# A nanobody against a Roseobacteraceae Hpt domain-containing protein

The surface covered by this nanobody was a largely helical patch, with an adjoining loop, on an Hpt domain-containing protein from Roseobacteraceae. All structures and binding changes described here came from computation, and none was checked by experiment.

Target sequence: MSDDASQISFLDPHVTDRYRHLAGFLSIEAAALHELLVACECYEAGQAVVRLIERVTCDIRDLPAMRADLDLVLRNLAEVGAGALDRAWTNGSAPADLDAAVRFYGARLGDLSARL

Starting nanobody: QVQLVESGGGLVQAGDSLRLSCAASGRTSSLAGMAWFRQAPGKEREFVAAIGGFLGFTYYADSVRGRFTISKDNAKNTVNLRMNSLKSEDTAIYYCAASTNPEYLFRKHNWDYDYWGQGTQVTVSS

Computed backbone of the complex, before any changes:
Amino acid sequence: MSDDASQISFLDPHVTDRYRHLAGFLSIEAAALHELLVACECYEAGQAVVRLIERVTCDIRDLPAMRADLDLVLRNLAEVGAGALDRAWTNGSAPADLDAAVRFYGARLGDLSARL
Amino acid sequence: QVQLVESGGGLVQAGDSLRLSCAASGRTSSLAGMAWFRQAPGKEREFVAAIGGFLGFTYYADSVRGRFTISKDNAKNTVNLRMNSLKSEDTAIYYCAASTNPEYLFRKHNWDYDYWGQGTQVTVSS
């Protein structure tokens, strides 16, 4: 009864610190991350990014929902990095550093979302 | 507010190349991406190419892929369309368009774009 998971989680200074860094990262990178996911036809993951930035902007502290959205984004980034993207570029050209961008967002989001 | 001004249109012969430019001014830091559309007489406005504002992904209509190249010049805040191997069916008014919402970027419908230029005429003769 006294161990409400969401309230206790945000009393933990490590969880609060990681949430703050995640919010800062999303405030800077969400638009680029959304562009990447839309370009890769990962539309559901793109909507997850929109929900994530909306929650941090409005300080909506629903950690289970945020974890689900982060997992969806991370799974899609892993699939793009595994070569699924080659088909998606028949109509245009990827940026020169597509693989680097996928690795950057996958690594940074994975680190920021760990133990959240 | 964002204003878009196209330039570089003109009369050329089939097989020629032409380079269009779109200068963006105003509050351009909020743009998610830019696109070119074209409208031939008696036809609906159709998508030509788009470029993302953050990572620079590009997309092309099937009819121009391999012949046209969209690019950005961030120093001049312009988007260019290099058109090679022009054909008579490329004759149209070419419009620059911009969107503030990444979700609509690379969508092919004119109602997905927030800002439009006045257009520049391209005429390709035999």
């Amino acid at each position: 009864m006294s161990d409400d998971a969401s309230q206790i989680s945000f009393l933990d200074p490590h969880v609060t610190d990681r949430y703050r860094h995640l919010a800062g990262f999303l405030s800077i990178e969400a638009a680029a991350l959304h562009e990447l996911l839309v370009a890769c036809e990962c539309y559901e993951a793109g909507q997850a990014v929109v929900r994530l930035i909306e929650r941090v902007t409005c300080d909506i502290r629903d950690l289970p929902a945020m974890r689900a959205d982060l997992d969806l984004v991370l799974r899609n980034l892993a699939e793009v990095g595994a070569g699924a993207l080659d088909r998606a570029w028949t109509n245009g050209s990827a940026p020169a550093d597509l693989d680097a961008a996928v690795r950057f967002y996958g690594a940074r989001l994975g680190d920021l979302s760990a133990r959240l | 507010q964002v204003q878009l001004v196209e330039s570089g249109g003109g009369l050329v012969q089939a097989g020629d190349s032409l380079r269009l430019s779109c200068a963006a001014s105003g509050r351009t830091s909020s743009l998610a991406g830019m696109a070119w559309f074209r409208q031939a007489p008696g036809k609906e406005r159709e998508f030509v190419a788009a470029i993302g504002g953050f990572l620079g992904f590009t997309y092309y209509a099937d009819s121009v892929r391999g012949r046209f190249t969209i690019s950005k010049d961030n120093a001049k805040n312009t988007v260019n369309l290099r058109m090679n191997s022009l054909k008579s069916e490329d004759t149209a008014i070419y419009y620059c368009a911009a969107s503030t919402n990444p979700e609509y970027l690379f969508r092919k419908h004119n109602w997905d774009y927030d800002y439009w230029g006045q257009g520049t005429q391209v005429t390709v003769s035999s």

Numbering runs sequentially along each chain rather than following an antibody scheme. Each round made one substitution in the parent sequence, meaning the best design up to that point, and was compared with it.

## Round 1: p.Gly53Leu

Gly53, in the binder's CDR2, only grazed target Glu35. With leucine there, predicted binding was improved, and the substitution entered the parent sequence. Leu53 also just brushed Glu35, so direct contacts did not explain the gain.

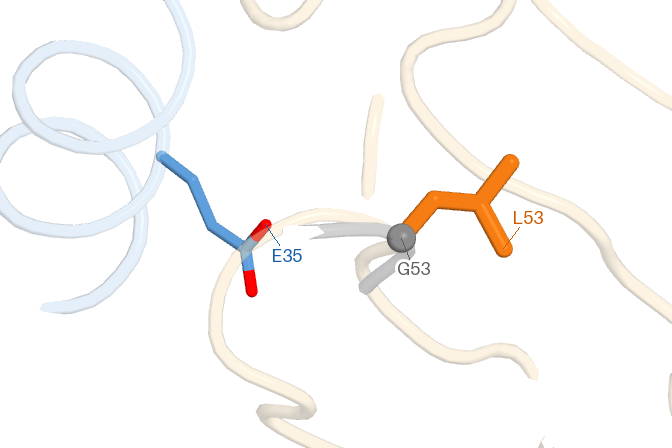
Close-up of p.Gly53Leu near Glu35, with the old side chain gray, the new one orange and target residues blue. Here and below, any dashes link polar atoms that lie close in one sampled model; the text counts only contacts that most of the models share.

## Round 2: p.Leu105Trp

Leu105, in CDR3, rested against target Glu35. Tryptophan was disfavored by the calculation and was not kept. It lay against the same glutamate, so the larger ring found no new partner and may have been harder to accommodate.

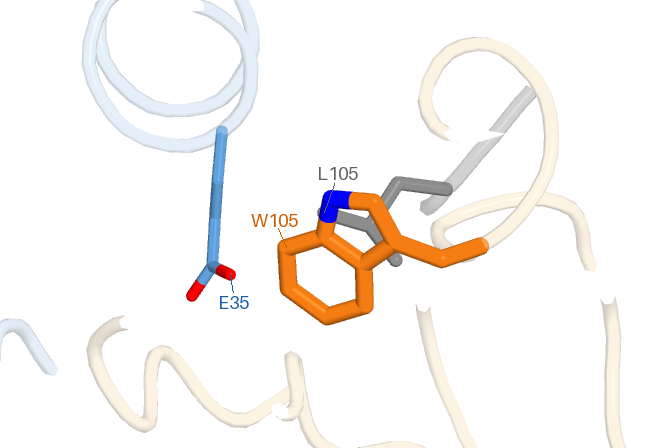
Close-up of p.Leu105Trp with target Glu35.

## Round 3: p.Leu53Thr

The binder's Leu53, in marginal contact with target Glu35, was replaced by threonine. Predicted binding was reduced, and leucine stayed. Thr53 did form a backbone hydrogen bond to Glu35, but since leucine outperformed both glycine and threonine, its hydrophobic bulk may have helped shape the loop.

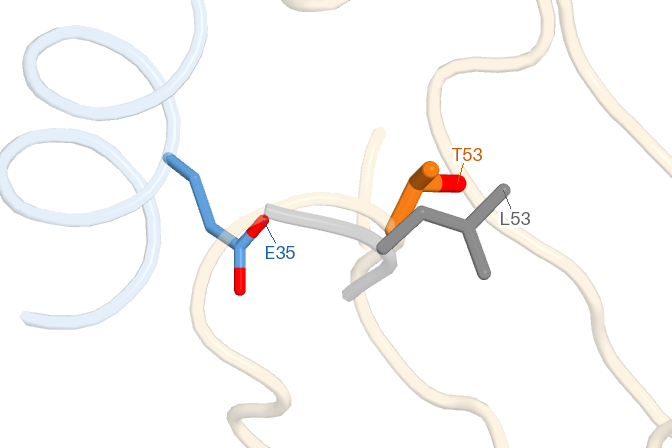
Close-up of p.Leu53Thr with target Glu35.

## Round 4: p.Phe106Lys

Phe106 in CDR3 lay against target Val38 and Ala39. Lysine was predicted to stabilize the complex and was carried forward.

Lys106 kept the Val38 contact and formed a salt bridge with target Glu41, while binder Pro102 gained packing on Glu35. A lysine can lay its aliphatic stem on a hydrophobic residue and present its charge to an acid beyond, which probably suited this spot. The gain came even though binder Tyr59 and Tyr60 lost contacts with target Asn91 and Gly92.

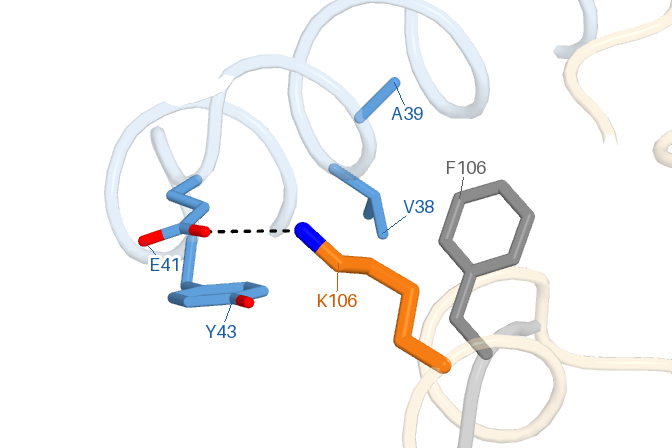
Close-up of p.Phe106Lys with target Val38, Ala39, Glu41 and Tyr43.

## Round 5: p.Glu103Gly

Glu103 in CDR3 leaned on target Val38 and Tyr43. Glycine was strongly disfavored by the calculation and was dropped.

Gly103 scarcely reached target His34 and Val38, and the binder's Pro102 and Lys106 lost their packing on Glu35 and Val38, respectively. Removing the side chain probably loosened this part of CDR3. Contacts recovered by binder Tyr59 and Tyr60 did not compensate.

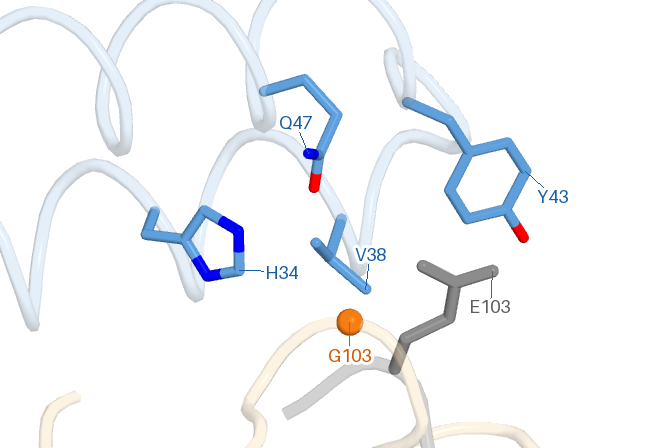
Close-up of p.Glu103Gly with target His34, Val38, Tyr43 and Gln47.

## Round 6: p.Asn110Pro

Asn110, further along CDR3, had no persistent contact with the target. Proline left predicted binding essentially unchanged, so the parent sequence stood. Pro110 also stayed clear of the target, and the loop apparently tolerated its backbone restraint.

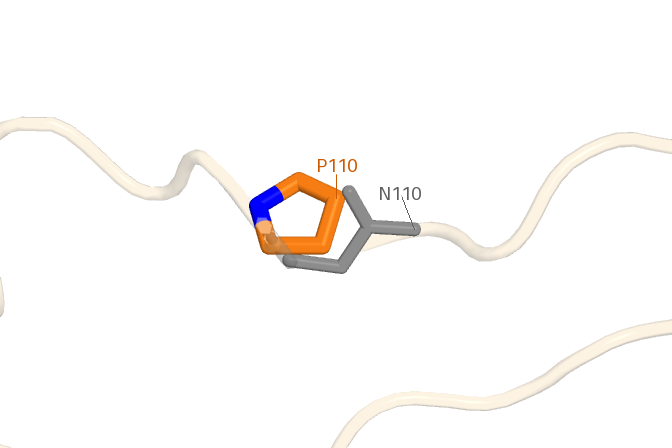
Close-up of p.Asn110Pro, with no target residue near enough to be drawn.

## Round 7: p.Leu55Tyr

Leu55 in CDR2 nestled against target Ala32, Glu35 and Leu36, with its backbone hydrogen-bonded to Glu35. Tyrosine was predicted to destabilize the complex and was not retained.

Tyr55 kept that bond and reached the target's Pro95, Ala101 and Tyr105, hydrogen-bonding to the last. However, it no longer packed against Glu35, and binder Thr58 lost its main-chain pairing with target Ser93. The ring may have shifted CDR2 out of register.

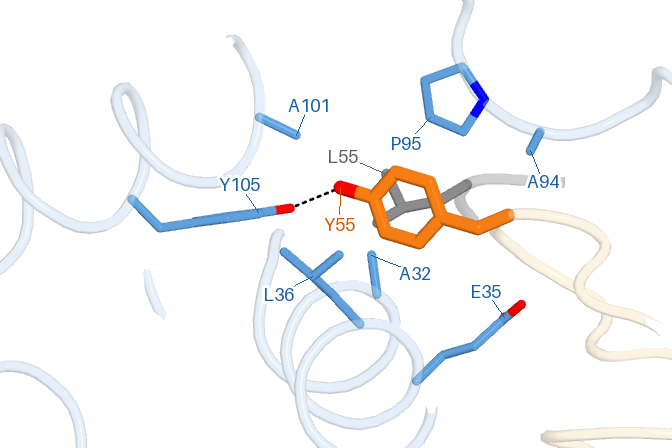
Close-up of p.Leu55Tyr with target residues including Ala32, Glu35, Leu36, Pro95 and Tyr105.

## Round 8: p.Gly56Ile

Gly56 in CDR2 made a backbone hydrogen bond to target Glu35. Isoleucine sharply reduced predicted binding, and glycine remained. The bond survived, so the contacts gave no explanation. The loop may need a backbone conformation that is easy for glycine and strained for a β-branched residue.

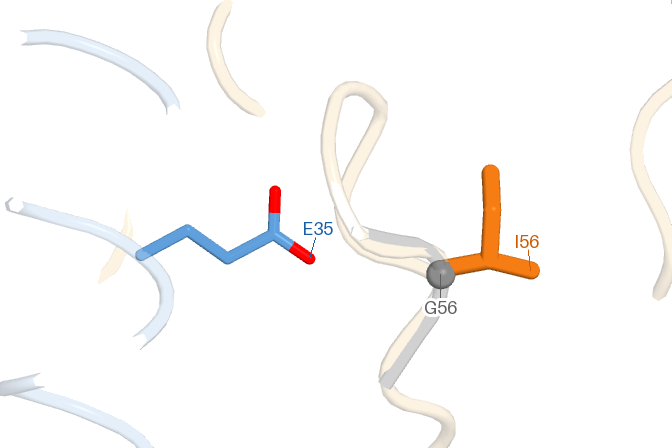
Close-up of p.Gly56Ile with target Glu35.

## Round 9: p.Pro102Ser

Pro102 in CDR3 sat against target His34, Glu35 and Val38. With serine, predicted binding was about the same, and proline was kept.

Ser102 held only the Glu35 contact, and binder Lys106 came off Val38. Framework residues Tyr60 and Arg65 gained hydrogen bonds to the backbone of target Asn91 and Thr90, respectively, perhaps offsetting those losses.

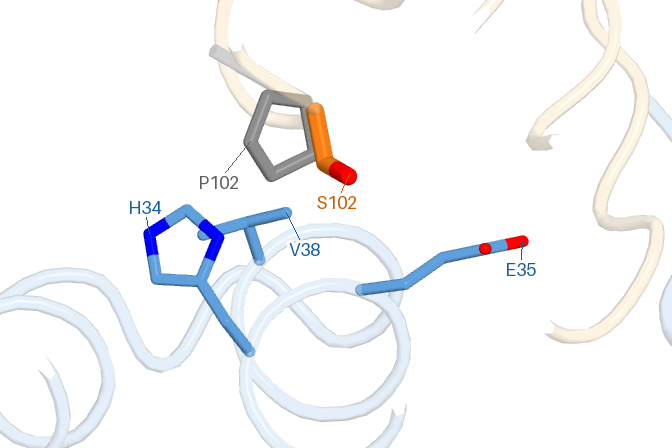
Close-up of p.Pro102Ser with target His34, Glu35 and Val38.

## Round 10: p.Lys106Glu

The binder's Lys106 packed against target Val38 and paired with Glu41. Reversing its charge was predicted to destabilize the complex severely, so lysine stayed.

Glu106 contacted Val38 and Tyr43 and hydrogen-bonded to the latter, while binder Glu103 gained a hydrogen bond to target Gln47. These apparently could not make up for losing the salt bridge and placing an acid near Glu41.

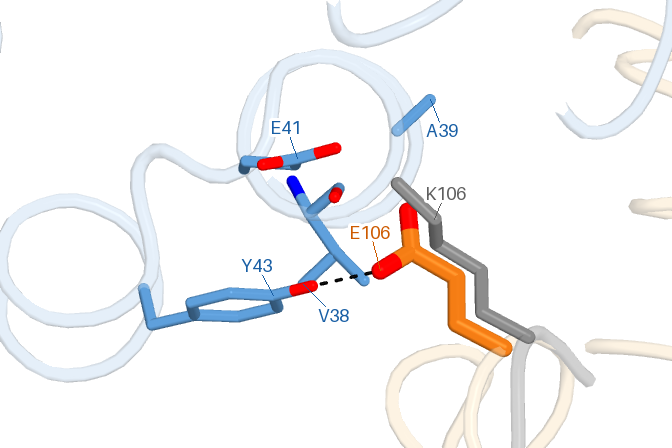
Close-up of p.Lys106Glu with target Val38, Ala39, Glu41 and Tyr43.

## Round 11: p.Phe57Leu

Phe57 in CDR2 bridged the target's Glu35, Leu36 and Ala39 on one side and Trp89, Ala94, Pro95 and Leu98 on the other. Its backbone also bonded to Glu35. The calculation disfavored leucine, which was discarded.

Leu57 kept the backbone bond but packed against only Glu35 and Leu98, and binder Thr58 lost its main-chain pairing with target Ser93. The smaller side chain probably underfilled this mostly hydrophobic site.

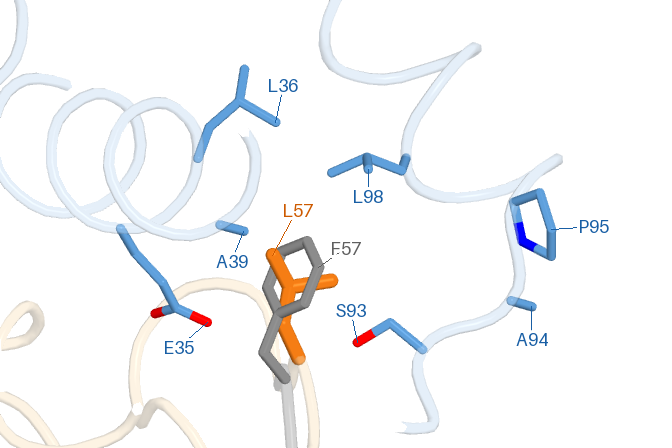
Close-up of p.Phe57Leu with target residues including Glu35, Leu36, Ala39, Pro95 and Leu98.

## Round 12: p.Tyr104Asp

Tyr104 in CDR3 made no lasting contact with the target. Aspartate was favored by the calculation and joined the parent sequence.

Asp104 made none either, but neighboring Glu103 gained a hydrogen bond to target Gln47. An indirect effect on the loop's conformation seemed plausible, although that bond had also appeared with the disfavored Glu106 and so was no guarantee of a gain.

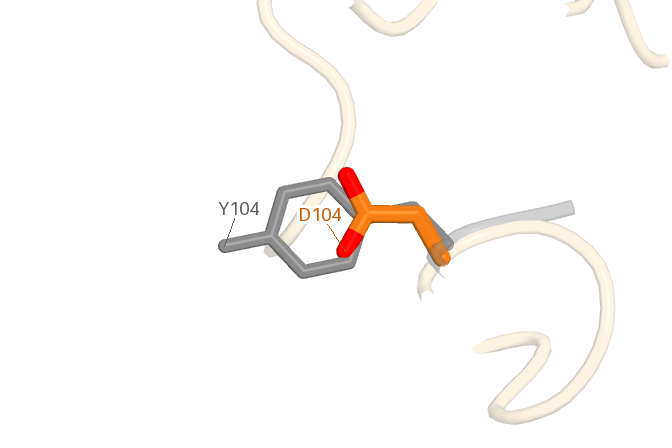
Close-up of p.Tyr104Asp, with no target residue within drawing range.

## Round 13: p.Pro102Leu

Leucine replaced binder Pro102, which still lay against target His34, Glu35 and Val38. Predicted binding was reduced, and the substitution was set aside.

Leu102 kept His34 and Glu35 but lost Val38, while binder Thr58 gained a backbone hydrogen bond to target Ser93. Because serine had also lost Val38 without penalty, leucine's bulk was the likelier problem.

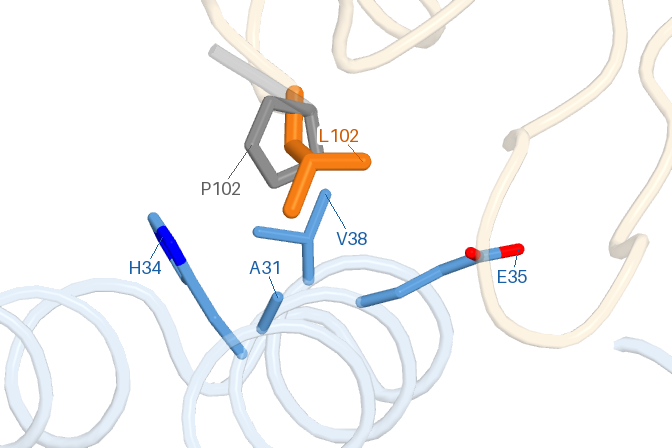
Close-up of p.Pro102Leu with target Ala31, His34, Glu35 and Val38.

## Round 14: p.Ala32Tyr

The binder's Ala32, in CDR1, was at the edge of contact with target Glu35. Tyrosine was predicted to destabilize the complex, so alanine remained. Tyr32 reached target Ala31 and His34, but binder Pro102 lost its packing on Glu35, suggesting that the ring crowded CDR3.

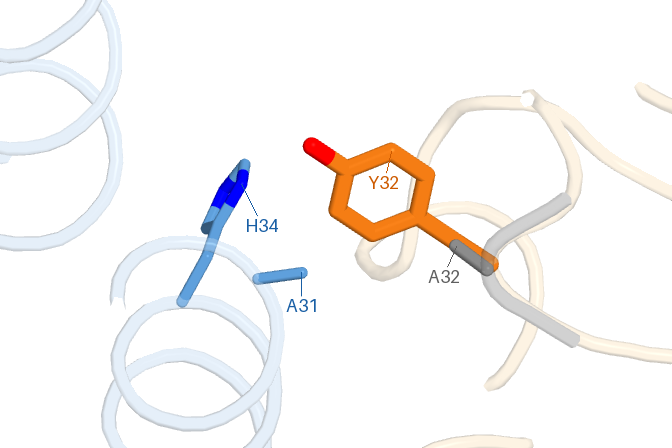
Close-up of p.Ala32Tyr with target Ala31 and His34.

## Round 15: p.Gly52Leu

Gly52 in CDR2 made only glancing contact with target Glu35. Leucine was heavily disfavored by the calculation and was not adopted. Leu52 pressed against Glu35, and binder Phe57 lost its backbone hydrogen bond to that residue. There was probably too little room for a side chain beside the glutamate.

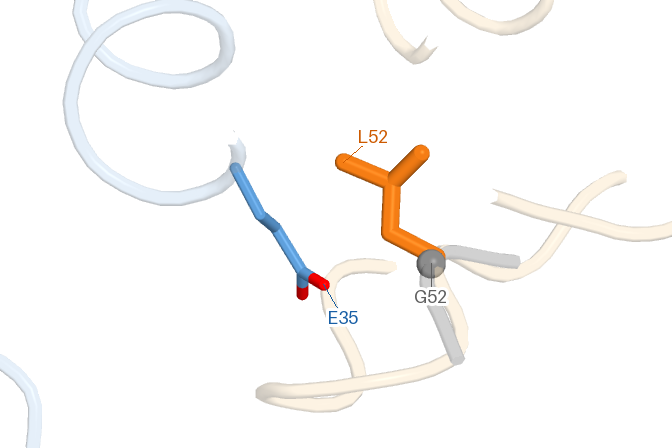
Close-up of p.Gly52Leu with target Glu35.

## Round 16: p.Leu105Trp

This substitution was tried again in the current parent sequence, where binder Leu105 no longer had a steady target contact. Predicted binding was again reduced, and leucine stayed.

Trp105 packed against target Glu35, Val38 and Ala39 and hydrogen-bonded to the Glu35 backbone. Meanwhile binder Pro102 lost Glu35 and Val38, and binder Phe57 traded target Ala94 for Ser93 and Asp97. The indole seemed to gain its contacts at its neighbors' expense.

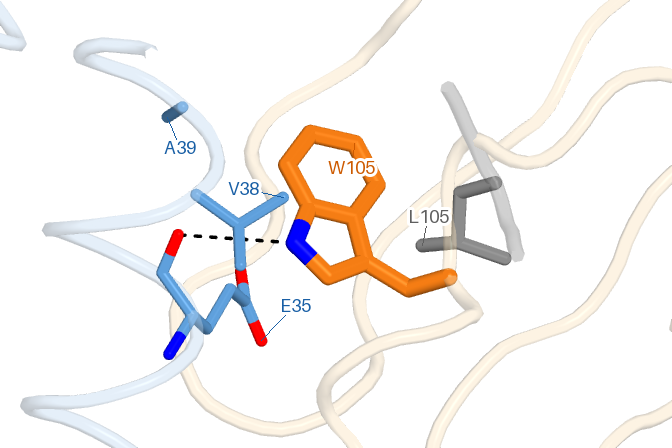
Close-up of p.Leu105Trp with target Glu35, Val38 and Ala39.

## Round 17: p.Lys106Phe

Binder Lys106, packed against target Val38 and Glu41 and salt-bridged to the latter, was returned to the original phenylalanine. Predicted binding was greatly reduced, and lysine was retained. Phe106 touched only target Tyr43. With both neutral and acidic residues disfavored here, the positive charge was probably what mattered.

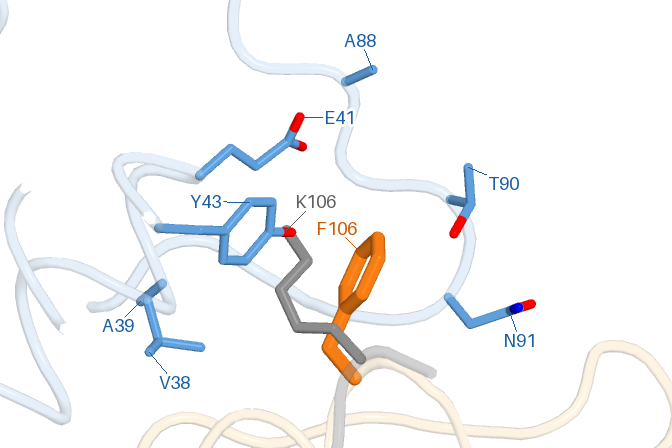
Close-up of p.Lys106Phe with target residues including Val38, Ala39, Glu41 and Tyr43.

## Round 18: p.Gly52Val

Binder Gly52, still just brushing target Glu35, was changed to valine. The calculation strongly disfavored it, and glycine was kept. No reliable binding pose emerged, so contacts could not be assigned, but the result agreed with the lack of room inferred for leucine.

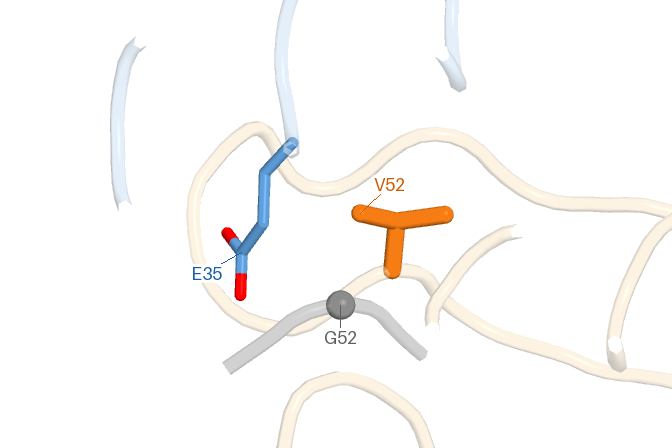
Close-up of p.Gly52Val with target Glu35.

## The final design and what the target wants

The best design came from round 12 and carried p.Gly53Leu, p.Tyr104Asp and p.Phe106Lys. Its predicted binding was greatly improved over the start, and its interface was modelled with confidence.

Final nanobody: QVQLVESGGGLVQAGDSLRLSCAASGRTSSLAGMAWFRQAPGKEREFVAAIGLFLGFTYYADSVRGRFTISKDNAKNTVNLRMNSLKSEDTAIYYCAASTNPEDLKRKHNWDYDYWGQGTQVTVSS

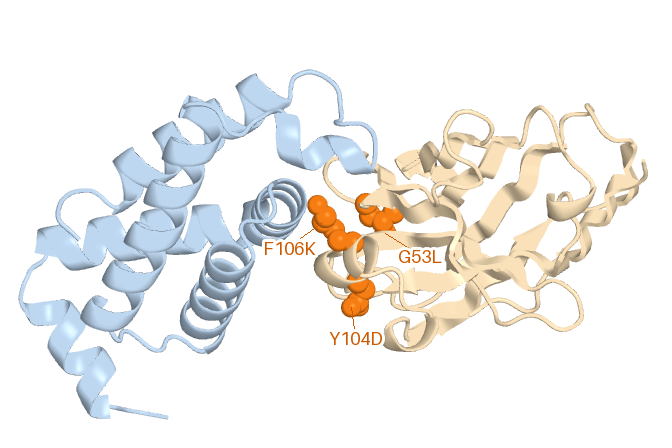
The final complex, with the target pale blue, the binder pale orange and the side chains that differ from the start as orange spheres.

The predictions favored a CDR2 that wrapped target Glu35 in backbone hydrogen bonds from binder residues 54 to 57, with Thr58 pairing with target Ser93. Binder Phe54 and Leu55 covered the patch formed by target Ala31, Ala32 and Leu36, and the aromatic ring of Phe57 filled the site between Leu36 and Leu98. Glycine was preferred at binder positions 52 and 56, and leucine at 53.

In CDR3, the predictions favored a compact residue at 102, glutamate at 103 against target Val38, Tyr43 and Gln47, and lysine at 106 facing target Glu41. Aspartate at 104 helped without a steady contact of its own.

The calculations argued against bulky side chains at binder positions 52, 56 and 102, large rings at 32, 55 and 105, smaller residues at 57 and 103, and loss of the positive charge at 106. New contacts tended not to pay when they disturbed existing ones around target Glu35 and Ser93.